# Designing a minibinder for a Butyrivibrio DUF1934 domain-containing protein

Target sequence: MEKKANITVIGIHDRGESSPDTIESKGTCTWDVTDDGTNVIKGDEAKDESGEMVTTSFRITPTRIKMVRKGSFASVMVFEKGVDHVSTYNTPYGAMDMKVKTDILEVTEEKDHLCAHVKYVLEMDGQVTSNSDIKIDIESI

Starting binder sequence: MLKRRNFVYKIKKVGGNPIIYVFYIGKYPEEIEEIKKEIKEAAKEAYPDENFDGVEFKVLQINLL

In silico complex, binder last:
Amino acid sequence: MEKKANITVIGIHDRGESSPDTIESKGTCTWDVTDDGTNVIKGDEAKDESGEMVTTSFRITPTRIKMVRKGSFASVMVFEKGVDHVSTYNTPYGAMDMKVKTDILEVTEEKDHLCAHVKYVLEMDGQVTSNSDIKIDIESI
Amino acid sequence: MLKRRNFVYKIKKVGGNPIIYVFYIGKYPEEIEEIKKEIKEAAKEAYPDENFDGVEFKVLQINLL
Repeated sequence: MEKKANITVIGIHDRGESSPDTIESKGTCTWDVTDDGTNVIKGDEAKDESGEMVTTSFRITPTRIKMVRKGSFASVMVFEKGVDHVSTYNTPYGAMDMKVKTDILEVTEEKDHLCAHVKYVLEMDGQVTSNSDIKIDIESI
Repeated sequence: MLKRRNFVYKIKKVGGNPIIYVFYIGKYPEEIEEIKKEIKEAAKEAYPDENFDGVEFKVLQINLL
């Protein structure tokens, strides 16, 4: 059954400078578990930094995370340890090829609490742009 | 060799004039003017027949997580 939850995402992005950037976002979402055990997380509609409406959803299993971001800046990211995933980052100003190389994927599933830890390398148009360490925390209300 | 950076760029022509789109992850780079200069030099090397004097930059965040 679908339930309401709080979602916190903390990202540490190392872009080759002396100190990485930490970004924290907090919001609300719906949390549903499919018959095959997939966690479906649908974030509430929000505005991005450019003022455009965006929705973000996740499908989370112990071995795979798929993120879909819809809006003017649209993307799909798939995290799976040892498997490179290619997709497209779409903007009103053009598209870029994305490749995600996942080093760590750890998921803890509890009845009212879902945590994920992802470390990955991002390539955009063939160029490494970031090493990122992401923690996703979902707690039912 | 250049330091690895968390940006990528694209060059698109709008009305015959190039615009450089710079994409970054994380917080807005404090070094953005240095980054623009590096990109402009790389663009001149890659496209020696194009004019990048006074080129417009659009700086856009990659919004992932």

All structures and outcomes here come from computational predictions of the binding interface, not from measurements.

## Y21E

Problem: Against the template (the best design so far, here the starting binder), is Y21E predicted to be beneficial, detrimental or neutral?

Solution: Neutral. On the binder's second strand, Y21 rests against target Y93, which glutamate hardly reaches. That ring contact appears dispensable, and the template stays.

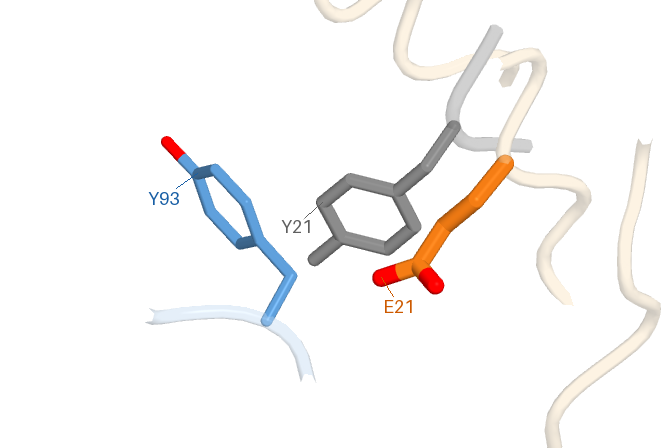
Y21E beside target Y93, with the old side chain gray, the new one orange and target residues blue. The close-ups each come from a single predicted structure, whose polar contacts are dashed; the text goes by what most predictions agree on, which may be fewer bonds.

## I25A+I62L

Problem: Does I25A+I62L gain or lose predicted affinity?

Solution: Neither, so the template stands. Binder loop residue 25 gives up packing against target H13 and gains a backbone hydrogen bond to target R15. On the third strand, leucine covers target Y89 and M124 just as its isomer I62 does.

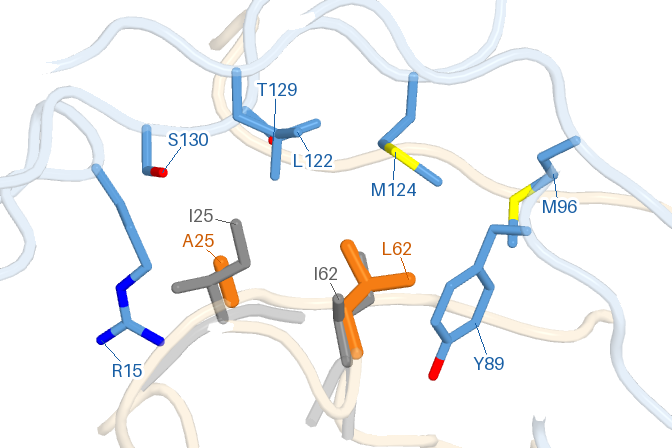
I25A+I62L with target R15, Y89, M124 and neighbors.

## F23L

Problem: Only edits that improve predicted binding make the cut. Does F23L?

Solution: It doesn't; predicted binding is flat. On the binder's second strand, leucine keeps the phenylalanine's contact with target M96 and also meets target Y93. A nonpolar side chain seems to serve here without being aromatic.

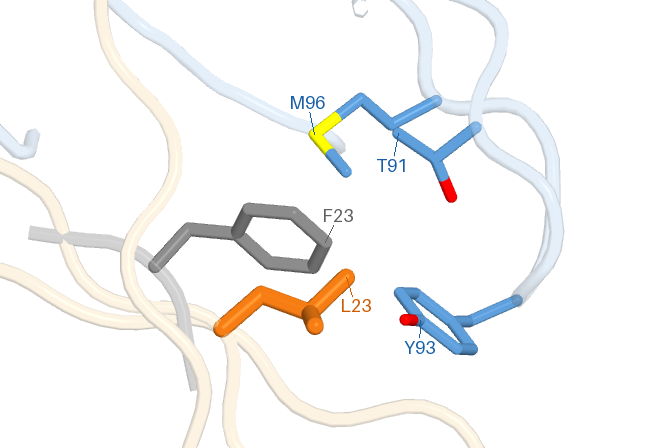
F23L with target T91, Y93 and M96.

## Y28D+K58P

Problem: How does Y28D+K58P compare with the template in predicted affinity?

Solution: It outperforms the template and replaces it. Both edits lie in binder loops. Y28 only grazes target R15, and D28 has no lasting contact. P58, however, lies against target Y93, a natural partner for proline's ring, where K58 holds nothing steadily. The binder also shifts, and its R5 forms a salt bridge with target D14. Neither edit can be credited alone.

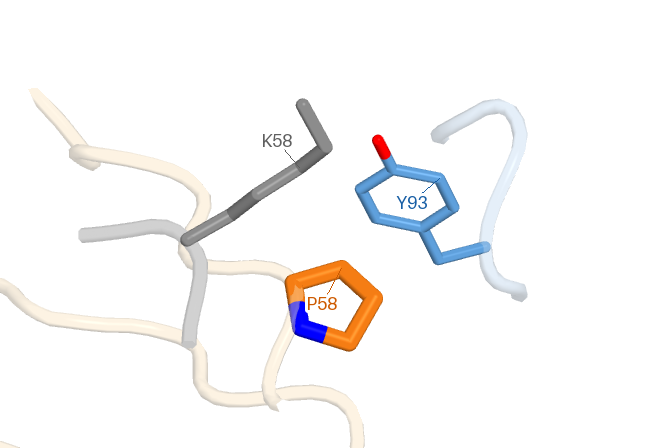
K58P beside target Y93.

## L65Q

Problem: Suppose L65Q is swapped in. Would the models call that an upgrade for binding?

Solution: Yes, an upgrade, and it becomes the template. The binder's terminal leucine packs against target M67 and I134, with a backbone hydrogen bond to target H13. Glutamine instead leans on H13, while binder I62 and L64 pick up target F73 and Y89. Trading away hydrophobic contacts may let the tail settle better.

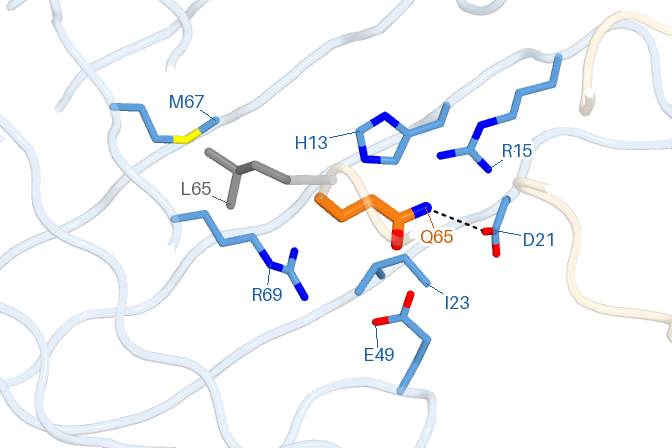
L65Q with target H13, M67 and neighbors.

## K12I+Y21A+I25F+N63R

Problem: Which predicted label fits K12I+Y21A+I25F+N63R: beneficial, detrimental or neutral?

Solution: Beneficial, and all four edits carry forward in a shifted pose. On the binder's strands, I12 packs against target Y93 where K12 bonds to its backbone, and A21 retains contact with that residue. In the loops, I25 touches target R15 and T129, whereas the larger F25 spans M96, M124 and T129 and hydrogen-bonds to R15 through its backbone. R63 replaces a hydrogen bond to target S50 with a salt bridge to target D21. Broader nonpolar coverage and charge pairing could both help, but their shares are unknown.

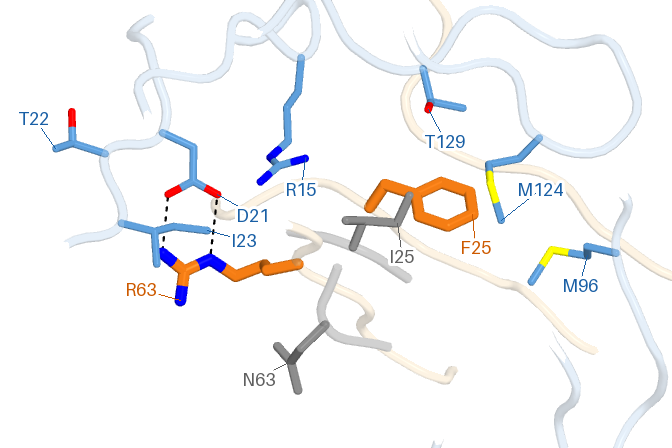
N63R and I25F with target D21, I23, M96, M124 and T129.

## K10E+Y24L+K27T+D28E

Problem: Is K10E+Y24L+K27T+D28E expected to gain or lose affinity?

Solution: It loses a great deal, and no reliable bound arrangement emerges. In the template, K10 on the binder's first strand pairs with target D125, which glutamate would likely repel. Binder Y24 and K27 hydrogen-bond to the target loop holding E17 and S19; leucine lacks the hydroxyl, and threonine lacks lysine's reach. E28 keeps a negative charge where D28 sits near target E17. The blame cannot be divided, and the template stays.

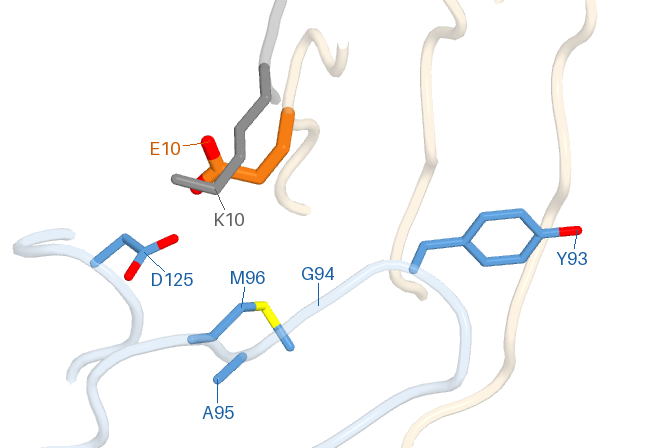
K10E with target A95, D125 and neighbors.

## E31K

Problem: If the requirement is better predicted binding, does E31K qualify?

Solution: It doesn't; the prediction is level, and the template stays. Reversing this charge on the binder's helix might seem to suit target E17, but both side chains only brush it, probably too loosely to matter.

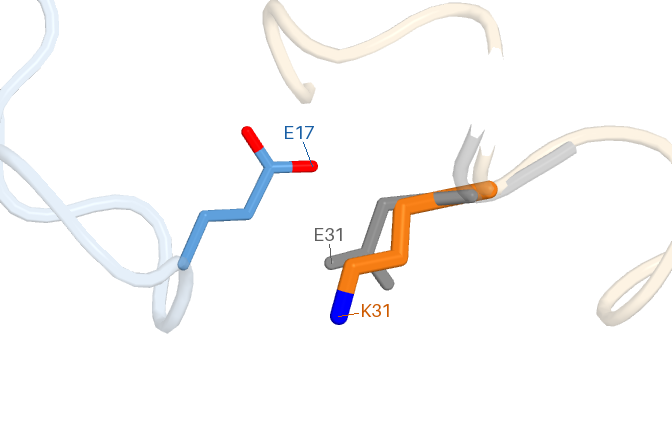
E31K near target E17.

## R4F+F25K

Problem: Where does R4F+F25K stand against the template in modelled affinity?

Solution: It falls far short and is dropped, with no trustworthy placement on the target. Binder loop residue R4 forms a salt bridge with target D14, which phenylalanine cannot do. F25K brings a charge to the nonpolar surface of target M96 and M124. Either could be responsible.

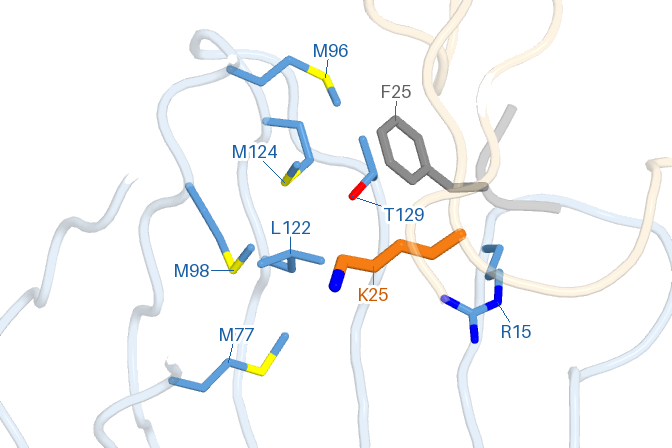
F25K laid onto the template's pose, with target M96, M124, T129 and neighbors.

## F25W

Problem: Would F25W be an upgrade for predicted binding?

Solution: No, a large downgrade, so F25 stays. Tryptophan touches target R15 and T129 and hydrogen-bonds to the T129 backbone, but it misses target M96 and M124, both covered by phenylalanine. Binder V8 also loses M124. Since smaller residues are tolerated here in earlier designs, the double ring may simply be too bulky.

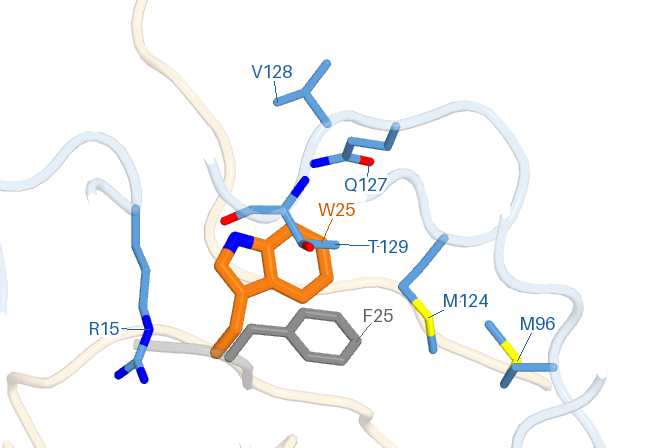
F25W with target R15, M96, M124 and T129.

## N6L+V8L+R63M+L64D

Problem: Do the predictions make N6L+V8L+R63M+L64D beneficial, detrimental or neutral?

Solution: Strongly detrimental, and none of it is kept. Near the binder's N-terminus, L6 loses asparagine's hydrogen bond to target E17, and L8 loses valine's contact with target M96. In the tail, M63 touches target E49 but cannot maintain the salt bridge to target D21. D64 pairs with target R15, abandoning leucine's packing against target M77, Y89 and L122. The new salt bridge apparently cannot offset the combined losses.

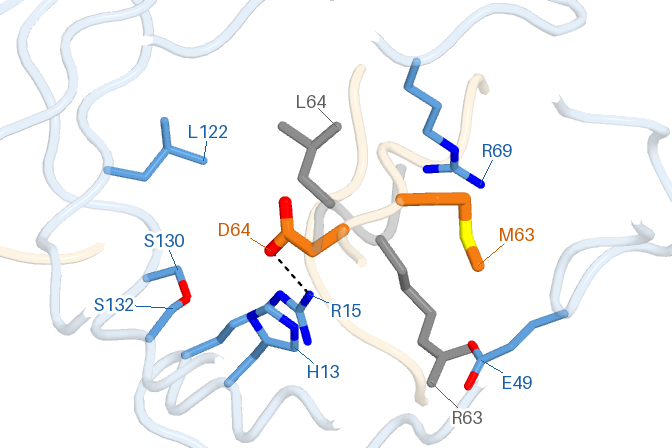
L64D and R63M with target H13, R15, E49 and L122.

## K10A

Problem: Does predicted affinity rise or fall with K10A?

Solution: It falls sharply, leaving no dependable model of the complex, so K10 stays. Alanine removes the amine that bonds to the backbone of target A95 and pairs with target D125. As a lone edit, it suggests that this lysine anchors the binder, and that its loss could suffice to explain the K10E candidate.

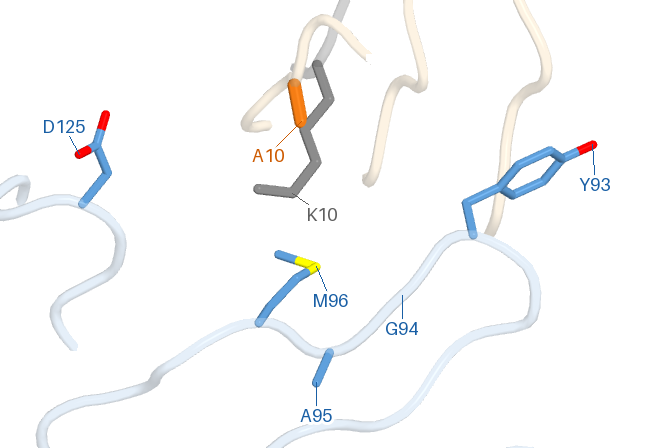
K10A with target A95, D125 and neighbors.

## I12K+P58K+R63I+Q65L

Problem: Does I12K+P58K+R63I+Q65L earn a place by improving predicted binding?

Solution: It doesn't; predicted binding drops steeply. Binder K12 scarcely meets target Y93, where I12 packs, though K58 keeps proline's contact with it. I63 touches target D48 and forfeits the D21 salt bridge. L65 reaches the target's hydrophobic F58, M67, F79 and I134, but gives up the hydrogen bonds that Q65 makes in this template to target H13 and the I23 backbone. This fits the earlier preference for glutamine, without isolating it.

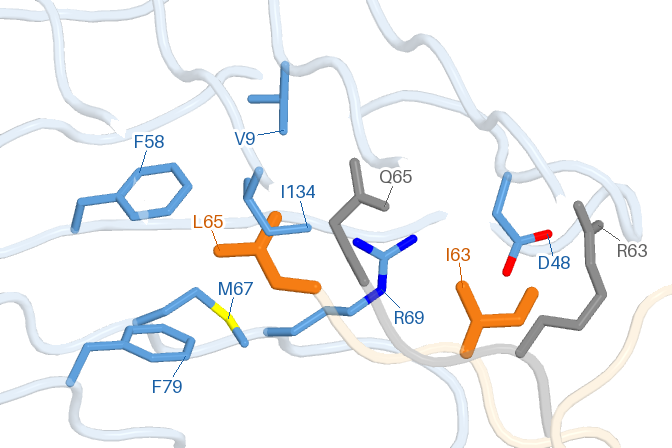
Q65L and R63I with target D48, F58, M67, F79 and I134.

## R5K+D28N

Problem: How does the computed affinity of R5K+D28N measure up?

Solution: It matches the template closely and is not adopted. In the binder's opening loop, K5 keeps arginine's contact with target Q127 and adds a backbone hydrogen bond to target V128. N28 hydrogen-bonds to target E17 without aspartate's like charge. Both look helpful, yet bring no net gain; binder V8 meanwhile loses target M96.

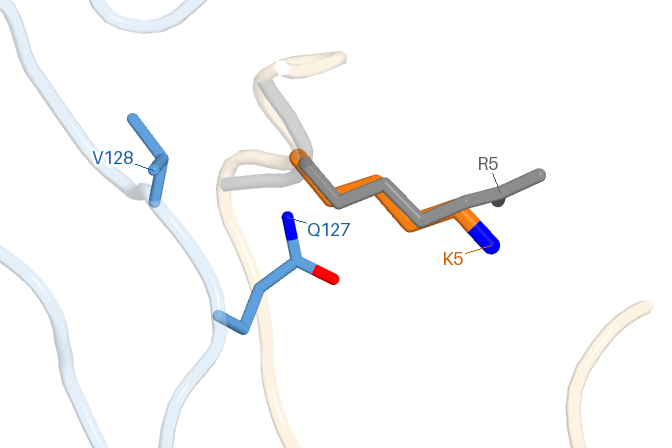
R5K with target Q127 and V128.

## P58M

Problem: Suppose P58M goes in. Is binding expected to improve?

Solution: No, it is more of a wash, and P58 stays. Methionine takes over the packing against target Y93, while binder I12 and A21 lose touch with it. Proline's rigidity appears unnecessary in this loop.

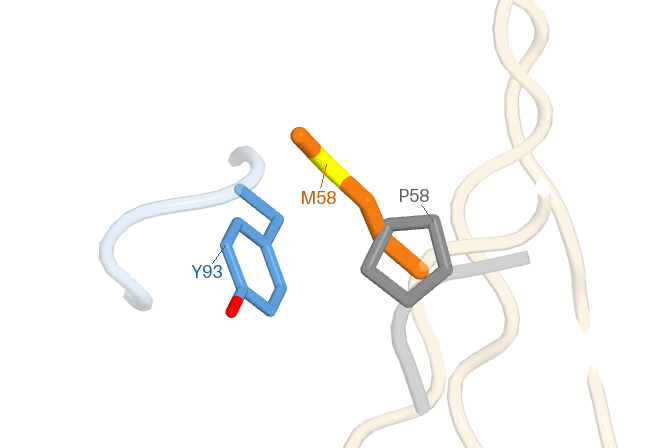
P58M beside target Y93.

## L64F

Problem: Is the predicted effect of L64F beneficial, detrimental or neutral?

Solution: Neutral, so L64 remains. In the binder's tail, phenylalanine preserves the contacts with target M77, Y89 and L122 and extends to M98 and M124. The site has room for a ring, but leucine seems to cover enough.

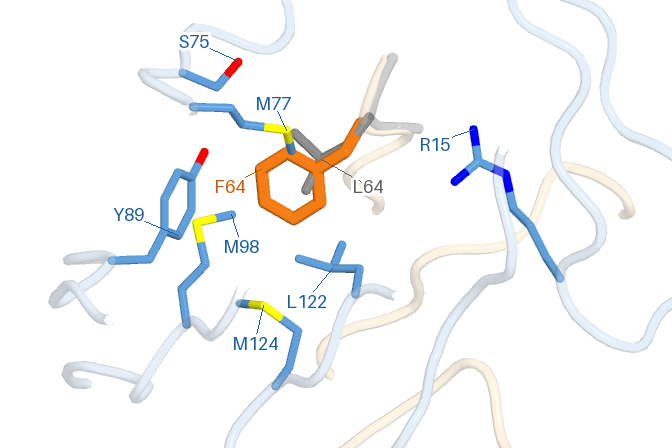
L64F with target M77, Y89, M98, L122 and M124.

## F7V

Problem: Does F7V gain or lose affinity in the models?

Solution: It gains, and becomes the template. On the binder's first strand, F7 only skims target Q127, whereas V7 hydrogen-bonds to it through the backbone. Binder R5 also engages target D14 and N131. Valine favors strand geometry, so the benefit may come from positioning the main chain.

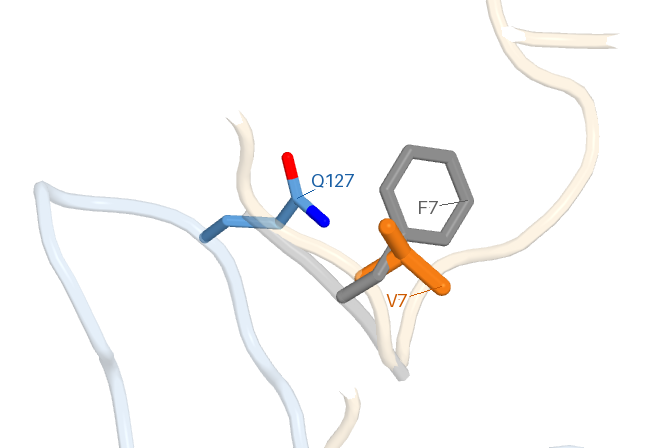
F7V beside target Q127.

## F23N

Problem: With stronger predicted binding as the bar, does F23N clear it?

Solution: It doesn't; predicted binding goes far down, and F23 stays. Binder F23 sits against target T91, Y93 and M96, while asparagine finds no stable partner. The binder shifts, and its R5 loses target D14. Together with the tolerated F23L, this suggests a need for a nonpolar side chain.

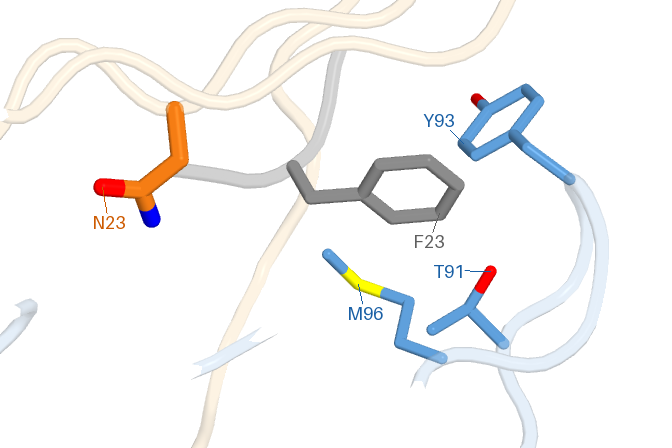
F23N with target T91, Y93 and M96.

## Y28D+K58P+L65Q+K12I+Y21A+I25F+N63R+F7V

The best design carries these edits. It is predicted to bind far better than the starting binder, with a confidently modelled interface.

Final sequence: MLKRRNVVYKIIKVGGNPIIAVFYFGKDPEEIEEIKKEIKEAAKEAYPDENFDGVEFPVLQIRLQ

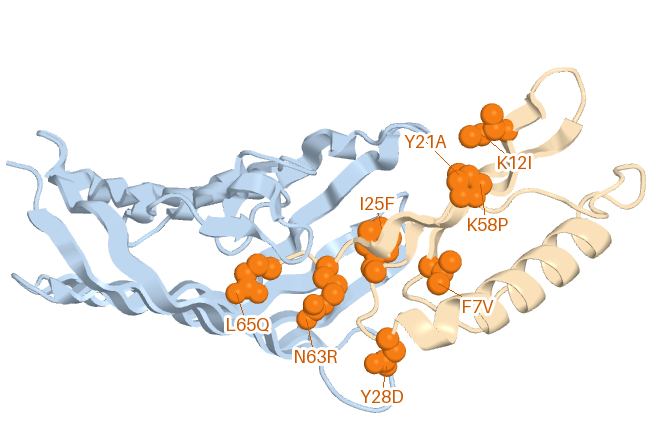
The final complex, with the target pale blue, the binder pale orange and side chains that differ from the start as orange spheres.

## What the target wants from a binder

The predictions favor nonpolar coverage of target Y93, M96 and M124, bordered by polar anchors. Single edits give the clearest guidance. Binder position 10 favors lysine, reaching target D125 and the A95 backbone. Position 23 accepts phenylalanine or leucine, and position 25 favors phenylalanine over tryptophan. Valine at 7 supports a backbone bond to target Q127, and glutamine is preferred to leucine at 65, beside target H13.

At binder position 64, leucine and phenylalanine serve equally near target Y89. Arginine at 63, paired with target D21 and E49, and isoleucine at 12, against target Y93, belong to the best design, although their support comes only from combined edits. Binder positions 21, 31 and 58 appear forgiving.

The models argue against removing the lysine at binder position 10, making 23 polar or enlarging 25, and less directly against a charge at 25 or 64. Extra contacts alone do not reliably improve predicted binding.